Side-chain substitutions in a nanobody directed at a DUF1127 protein

The target was a DUF1127 domain-containing protein from Roseobacteraceae. Its sequence, which may represent a single domain, was: MAQALNATTQTLGFADRFAEFRKNLADRWARYRVYQETLAELSHLDDRDLLDLGMSRSQIRQVALEAAYGN

The site comprised helical surfaces and adjoining loops, where aliphatic side chains lay among acidic and polar ones. The binder was a nanobody, numbered here sequentially along its chain, with the starting sequence: QVQLVESGGGLVRPGGSLRLSCAASGSDPIALVMGWYRQAPGKQRELVARINVLGTPDYADSVKGRFTISRDNAKNAVYLQMNSLKPEDTAVYYCNAIDLRYGRNEYWGQGTQVTVSS

Here is the predicted structure of the unmutated complex.
């Protein structure tokens, strides 16, 4: 019983840590893609379109960062 | 897809206050712009207030000084504090959100009635 419990504990602990690592890495990549996509879309808008969205061209990088990382 | 749920509408006397709330659900991305539009019977829908993801607000002239928009990016929610309400503010208020994740997408809530009457 103790040997099986120890082996089970080590296996579950490693698998849990690896799954959490993979999830964290995937979350980071997803946020980076949101940043890049948002920045690209805002960069292609003219100043009138940006003003219609309630922002200026000087804000677009900060807007993209907040959209990707602000939550 | 994103669903916008408004709350906080109702009936108040002139000079009263209401606070509207709107939360976006079904999406992880933070809306780049959120805001409130209103439509009175027989009139076109008009902007009341909007706020970008950085917290920069923009108000219609008719509500400046009386209404305050704010947002909580963690909850993907927007709020409208309406003070010094007038009968002219009577309308259906709609929550609006704009998102650029898959091209430009604009979302609307179902609306909440605000009635200002003696």
């Amino acid at each position: 019983m103790a040997q099986a419990l120890n082996a089970t504990t080590q296996t579950l602990g490693f698998a849990d840590r690896f799954a959490e690592f993979r999830k964290n890495l995937a979350d980071r990549w997803a946020r980076y893609r949101v940043y890049q996509e948002t920045l690209a879309e805002l960069s292609h808008l003219d100043d009138r379109d940006l003003l219609d969205l309630g922002m200026s061209r000087s804000q677009i990088r900060q807007v993209a960062l907040e959209a990707a990382y602000g939550n | 897809q994103v669903q916008l749920v408004e709350s906080g509408g109702g009936l108040v006397r002139p000079g009263g206050s209401l606070r509207l709330s709107c939360a976006a659900s079904g999406s992880d991305p933070i809306a780049l712009v959120m805001g409130w539009y209103r439509q009175a019977p027989g009139k076109q829908r008009e902007l009341v207030a909007r706020i970008n993801v950085l917290g920069t607000p923009d108000y219609a002239d008719s509500v400046k000084g009386r209404f305050t928009i704010s947002r909580d990016n963690a909850k993907n929610a927007v709020y409208l504090q309406m003070n010094s309400l007038k009968p002219e503010d009577t309308a259906v208020y709609y929550c609006n959100a704009i998102d650029l994740r898959y091209g430009r997408n604009e979302y609307w809530g179902q609306g909440t009635q605000v009635t200002v009457s003696s």

In the starting complex, CDR1 residues Ile30, Leu32 and Val33 rested against the target's C-terminus, Thr38 and Leu53, respectively. CDR2 hydrogen-bonded to the target backbone through Arg50 and Asn52, and laid Val53 and Leu54 against the target's last helix. In CDR3, Ile98 met target Leu53, and Leu100 met target Glu41 and Leu42. All structures and binding outcomes described here were computed rather than measured.

Following the first substitutions, Arg101→Tyr and Tyr102→Gly in CDR3, the target was predicted to be bound better than by the starting design. Arg101 had only grazed target Glu37, whereas the tyrosine lay against both Val34 and Glu37, plausibly because a flat ring covers nonpolar surface well. Gly102 lightly touched target Glu37, replacing a side chain with no stable partner. Elsewhere, binder Leu32 gained target Leu42 and Val63, while binder Thr56 lost its hydrogen bond to target Gln59. Both substitutions were kept, their separate contributions unresolved.

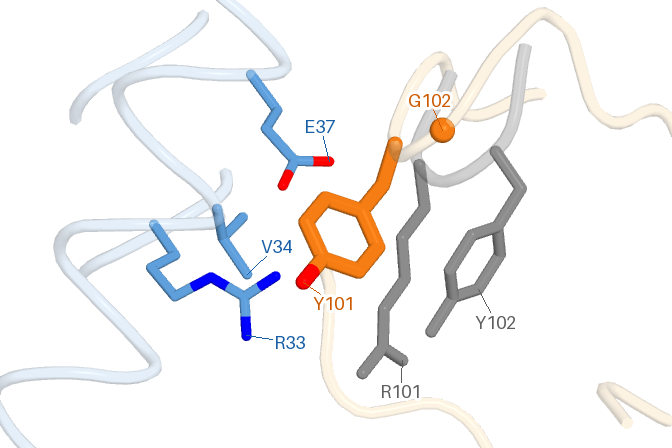
Arg101→Tyr and Tyr102→Gly beside target Arg33, Val34 and Glu37, with old side chains gray, new ones orange and target residues blue. Here and below, any dashes link polar atoms that lie close in one sampled model; the description keeps to bonds found in a majority of the models.

In the second step, Val33→Tyr with Leu54→Thr seemed to hurt predicted binding severely. The variant could not be placed reliably, so its contacts were unknown. Tyrosine may have been too bulky beside target Leu53, or threonine too small and polar to cover target Gln59, Gln62 and Val63. The pair was discarded.

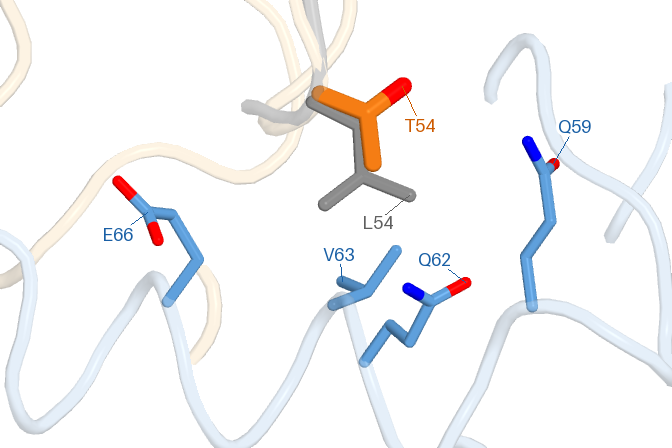
Leu54→Thr, superposed on the earlier design's pose, with target Gln59, Gln62, Val63 and Glu66.

For the Ile30→Pro variant, the modelled strength of binding persisted. Proline, lacking an amide hydrogen, lost the backbone hydrogen bond to target Ala67, and it stayed against that residue while releasing Gly70 and Asn71. Binder Leu32 also left target Leu42, but the return of the bond from binder Thr56 to target Gln59 may have compensated. Ile30 was retained.

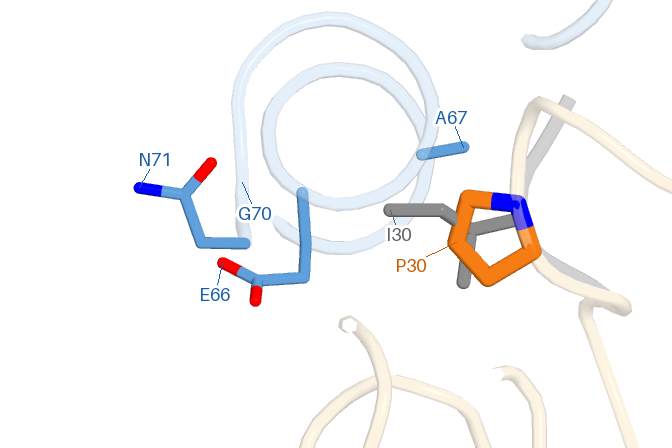
Ile30→Pro beside target Glu66, Ala67, Gly70 and Asn71.

After Leu54→Val and Tyr101→Leu, the target was expected to be bound far worse than by the best design so far. No dependable arrangement of the complex emerged to explain this. Both new side chains were nonpolar, suggesting that reach or shape mattered at one position at least. Neither was kept.

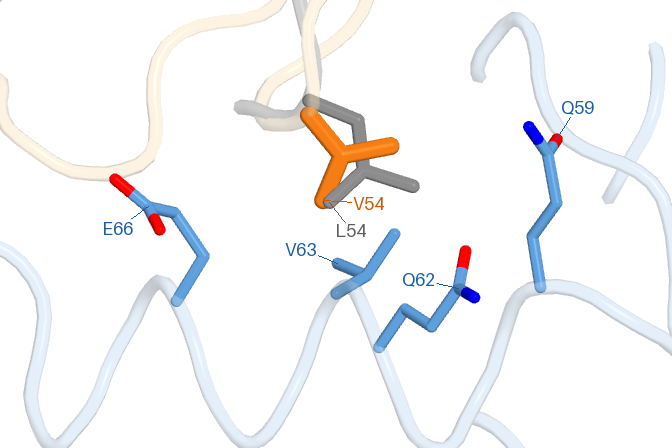
Leu54→Val with target Gln59, Gln62, Val63 and Glu66.

Asn52→Gln, made alone in CDR2, appeared to help computed binding and was carried forward. Both amides hydrogen-bonded to the backbone of target Gly54, so the contacts did not explain the gain. The extra methylene may have allowed a more comfortable approach to this loop.

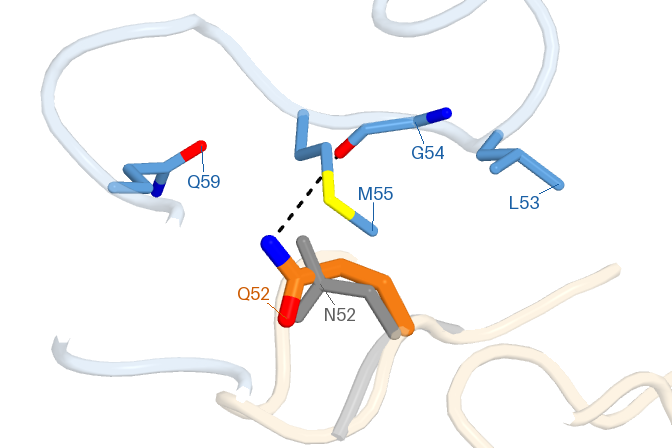
Asn52→Gln beside target Leu53, Gly54, Met55 and Gln59.

With Tyr101→Asp, the predicted strength of binding shrank, and tyrosine stayed. Aspartate found no lasting partner where the ring had covered target Val34 and Glu37, and binder Leu32 lost target Leu42 and Val63. A short carboxylate offers little nonpolar surface and was probably also repelled by the target's glutamate.

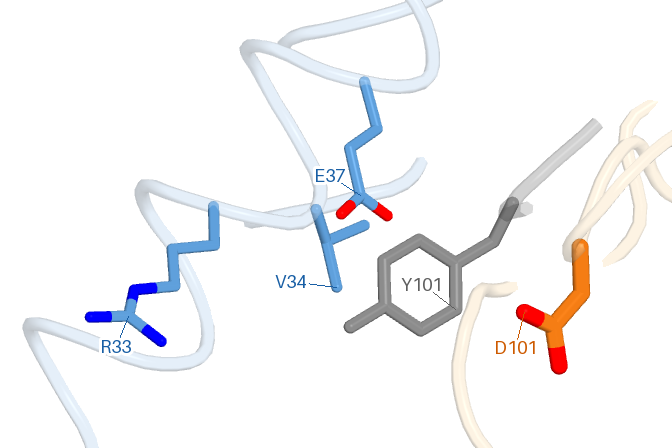
Tyr101→Asp beside target Arg33, Val34 and Glu37.

Following Arg104→Asn in CDR3, the target was predicted to be bound about as well as by the best design so far. Arginine had merely brushed target Leu53, and asparagine made no persistent contact, as would suit a peripheral position. Binder Leu32 lost target Val63 without evident cost. The substitution was not adopted.

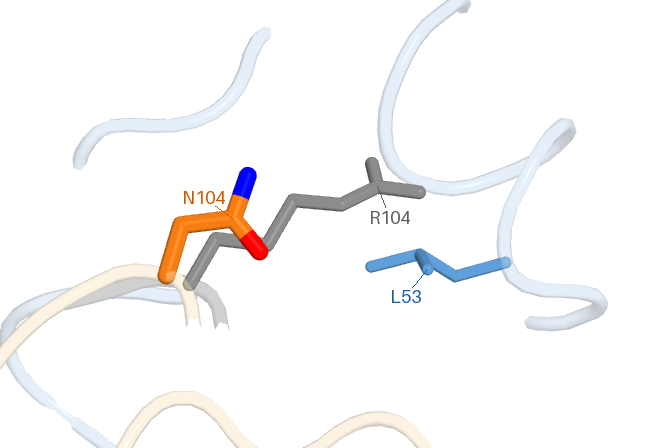
Arg104→Asn near target Leu53.

The reversion Gln52→Asn, combined with Val53→Ile, seemed to hurt modelled binding and was dropped. Asparagine kept the bond to target Gly54, isoleucine added target Ala67 to Val63 and Glu66, and binder Arg50 gained a bond to the backbone of target Leu51. However, binder Ile30 lost its bond to target Ala67 and its contact with Gly70, and binder Leu32 left target Leu42. Undoing the earlier gain at position 52 could account for the decline, leaving the effect of isoleucine uncertain.

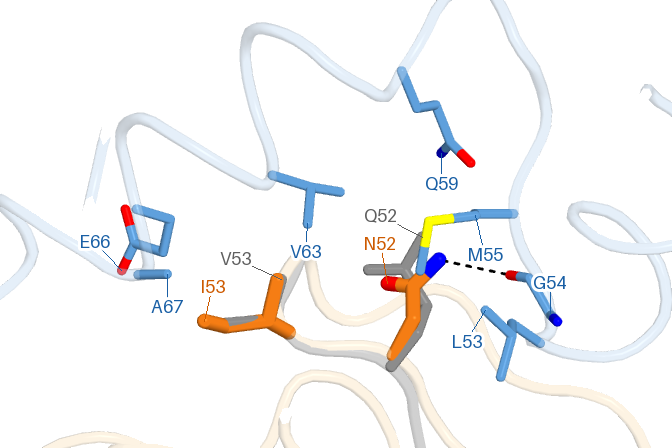
Val53→Ile and Gln52→Asn with target Gly54, Val63, Glu66 and Ala67.

For the variant carrying Leu54→Gln and Tyr101→Pro, computed binding weakened sharply. Gln54 kept target Gln62 and Glu66 but not Gln59 or Val63, while proline exchanged the ring's contacts for glancing ones with target Thr38 and Glu41. Binder Ile30 also came away from target Ala67 and Gly70. The loss of nonpolar cover probably outweighed new contacts between binder Gln52 and target Met55 and Gln59, and the pair was set aside.

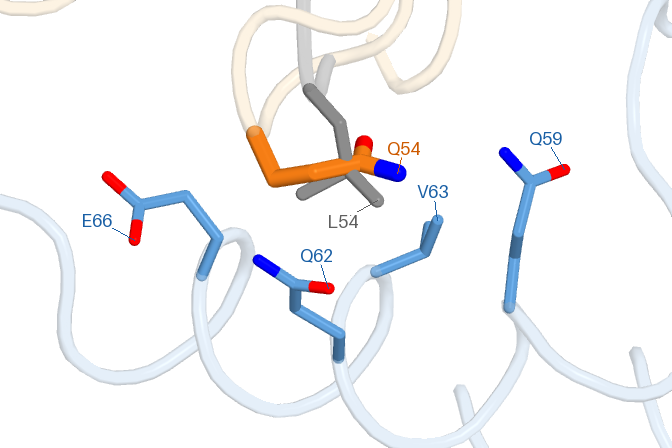
Leu54→Gln beside target Gln59, Gln62, Val63 and Glu66.

Val53→Ala with Tyr101→Trp appeared to do great harm to predicted binding and was not kept. Alanine no longer reached target Val63, and tryptophan, despite its size, held target Val34 but not Glu37. Binder Gln52 lost its bond to target Gly54, although binder Ile30 and Arg50 gained contacts. Either an underfilled space at position 53 or an ill-fitting ring could have been responsible.

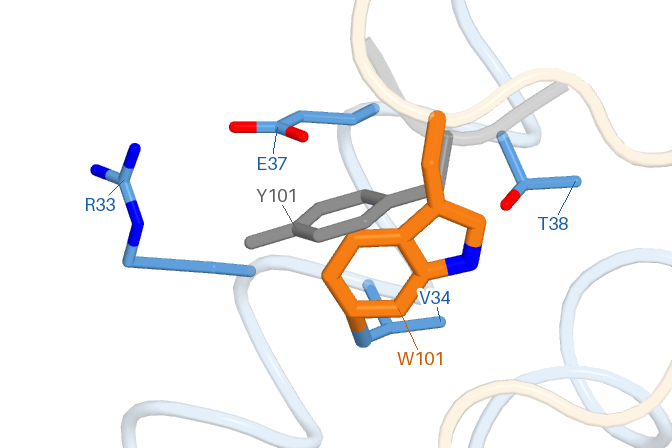
Tyr101→Trp beside target Arg33, Val34, Glu37 and Thr38.

After Leu54→Lys alone, the target was expected to be bound far worse than by the best design so far. Like glutamine, lysine lay along target Gln62 and Glu66 but gave up Gln59 and Val63, and the backbone bond between binder Ile30 and target Ala67 disappeared. This step isolated position 54, and suggested that a branched hydrocarbon reaching target Val63 was worth more than a positive charge near Glu66. Leucine remained.

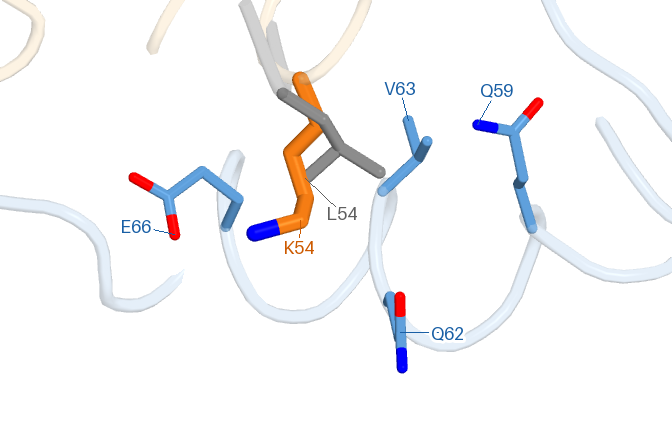
Leu54→Lys beside target Gln59, Gln62, Val63 and Glu66.

With Gln52→His and Ile98→Thr, the modelled strength of binding fell steeply. Histidine leaned on target Met55 instead of bonding to Gly54, and binder Leu54 lost target Gln59. Threonine still met target Leu53, though with a smaller, more polar surface. The missing hydrogen bond and a poorer hydrophobic match may both have contributed, and neither substitution was retained.

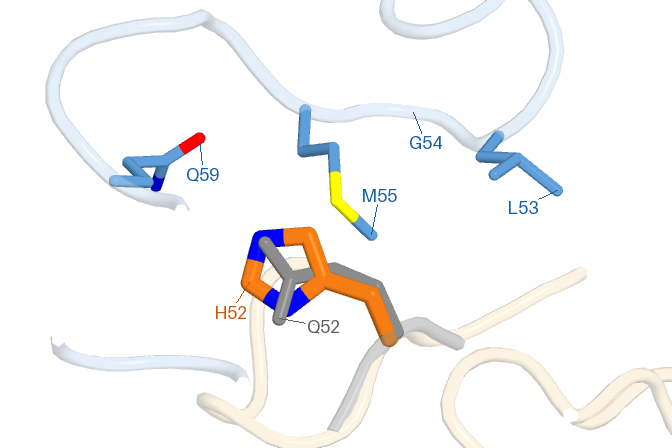
Gln52→His beside target Leu53, Gly54, Met55 and Gln59.

Following Ile30→Lys and Leu100→Phe, the target was predicted to be bound worse than by the best design so far. Lysine preserved the backbone bond to target Ala67 and added a bond to Gly70, but left Asn71. Phenylalanine extended beyond target Glu41 and Leu42 to Leu45 and Leu53, and the backbone of binder Gly103 bonded to target Glu41. These richer contacts did not explain the decline, which might reflect crowding or the cost of partly burying a charge. The pair was discarded.

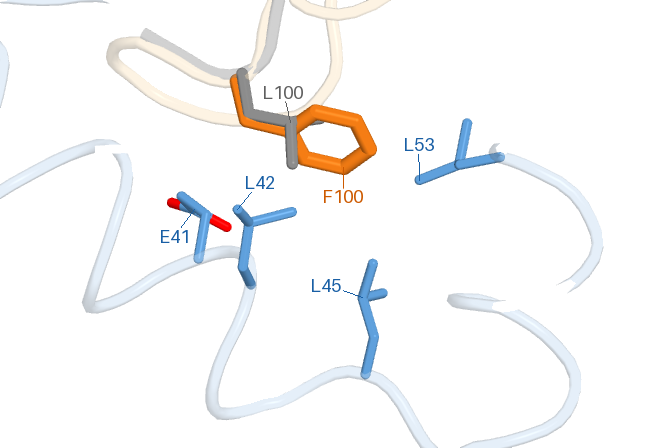
Leu100→Phe among target Glu41, Leu42, Leu45 and Leu53.

Asp28→Ala with Gly102→Arg seemed neutral for computed binding and was not carried forward. Alanine gave up only a faint contact with target Asn71. Arginine replaced the glycine's backbone hydrogen bond to target Glu37 with a salt bridge, but also approached target Arg33, so attraction and repulsion may have cancelled.

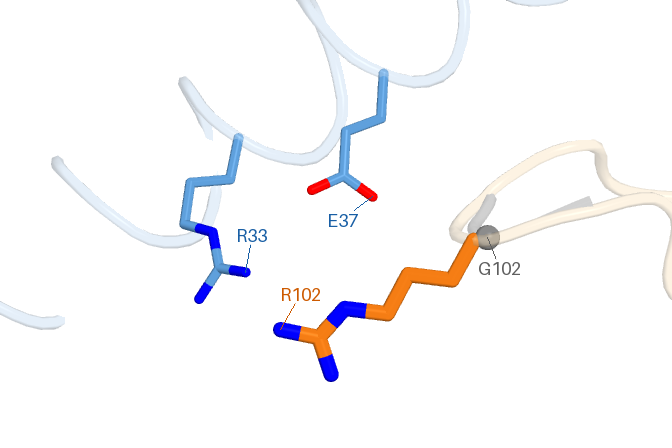
Gly102→Arg near target Arg33 and Glu37.

For the Leu32→Ala and Arg104→Leu variant, predicted binding strength shrank greatly. Leu32 had spanned target Thr38, Leu42 and Val63, whereas alanine only skimmed Met55 and Val63. Position 104 traded a marginal contact with target Leu53 for one with Glu41. Since that position had tolerated asparagine, the likelier cause was the loss of the leucine bridging two target helices. Both original residues stayed.

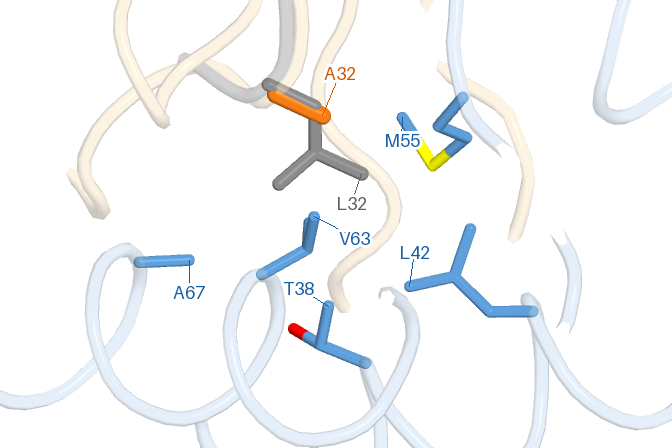
Leu32→Ala among target Thr38, Leu42, Met55, Val63 and Ala67.

After Gly103→Lys and Arg104→Lys, the target was expected to be bound about as well as by the best design so far. Lys103, like glycine, only grazed target Glu41, and Lys104 lost the slight contact with target Leu53. Extra positive charge apparently offered little without a salt bridge, and the pair was not adopted.

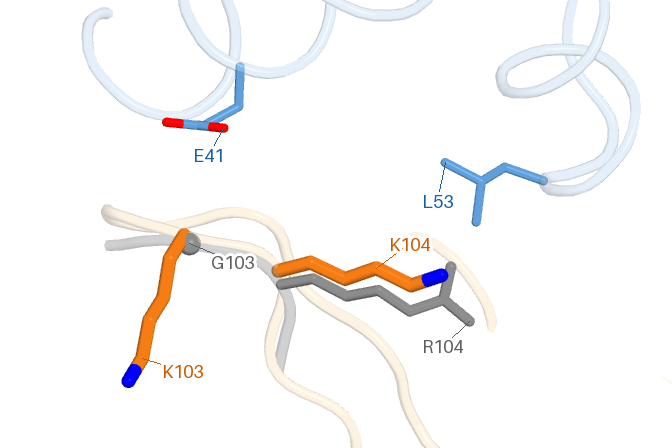
Gly103→Lys and Arg104→Lys near target Glu41 and Leu53.

Pro29→Gly with Val53→Ile appeared to help modelled binding, and both were kept. Glycine in CDR1 touched target Val34 and Ala67 only lightly, where proline had sat against Val34. Isoleucine again added target Ala67 to Val63 and Glu66, this time with binder Gln52 in place and no losses elsewhere. Fuller packing on the helix, a more flexible CDR1, or both could explain the gain.

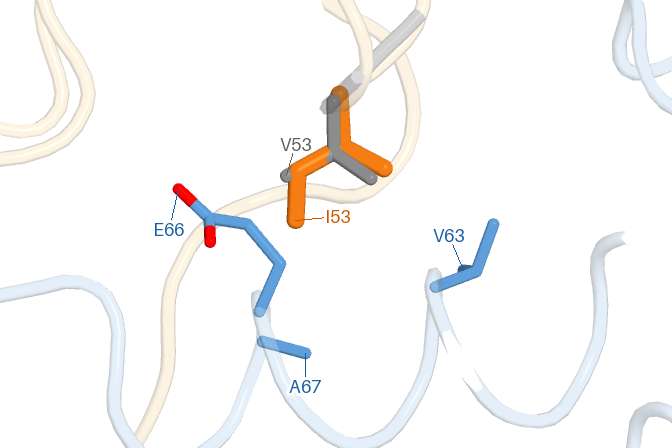
Val53→Ile beside target Val63, Glu66 and Ala67.

With Gly29→Met and Tyr101→Glu, the computed strength of binding dropped sharply, and the variant was rejected. Neither new side chain settled on the target, so the cover over its Val34 and Glu37 was lost. Binder Ile30 also lost its bond to target Ala67 and its contacts with Gly70 and Asn71. Glutamate probably suffered as aspartate had, although methionine may have contributed by disturbing CDR1.

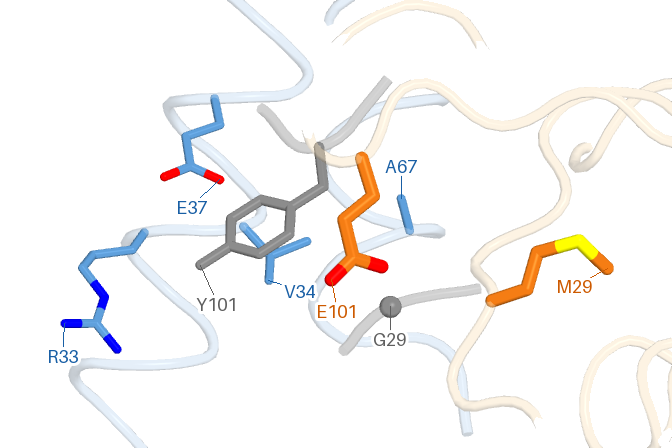
Tyr101→Glu and Gly29→Met with target Arg33, Val34, Glu37 and Ala67.

The best design overall combined Pro29→Gly, Asn52→Gln, Val53→Ile, Arg101→Tyr and Tyr102→Gly. It was predicted, with a confidently modelled interface, to bind far better than the starting nanobody. Its sequence was: QVQLVESGGGLVRPGGSLRLSCAASGSDGIALVMGWYRQAPGKQRELVARIQILGTPDYADSVKGRFTISRDNAKNAVYLQMNSLKPEDTAVYYCNAIDLYGGRNEYWGQGTQVTVSS

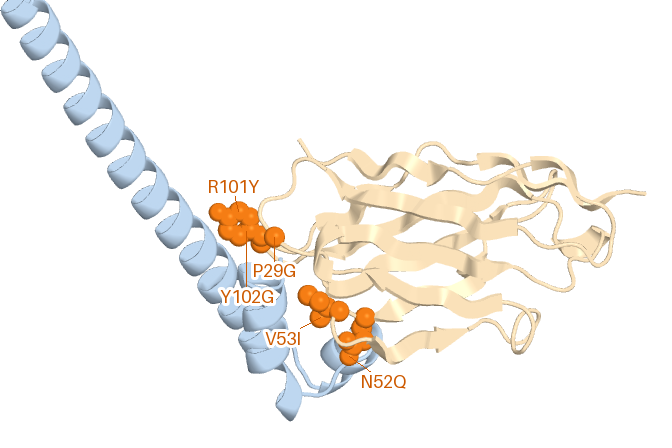
The final complex, with the target pale blue, the binder pale orange and side chains differing from the start as orange spheres.

Taken together, the predictions favored a binder that surrounded target Val63 with sizeable aliphatic side chains, namely Leu32, Ile53 and Leu54, the evidence being most direct for Leu54. They also favored binder Gln52 bonded to the backbone of target Gly54, and binder Tyr101 across target Val34 and Glu37. Binder Ile30, Val33, Ile98 and Leu100 supplied further packing, and Arg50, Asn73 and Gly102 supplied hydrogen bonds, though none was shown to be individually essential. Binder positions 28 and 102 to 104 tolerated change. The predictions disfavored lysine at 54 and an acid at 101 and, on the weaker evidence of paired substitutions, other replacements for Leu54 or Tyr101, alanine at 32 or 53, histidine at 52, and aromatic rings at 33 or 100.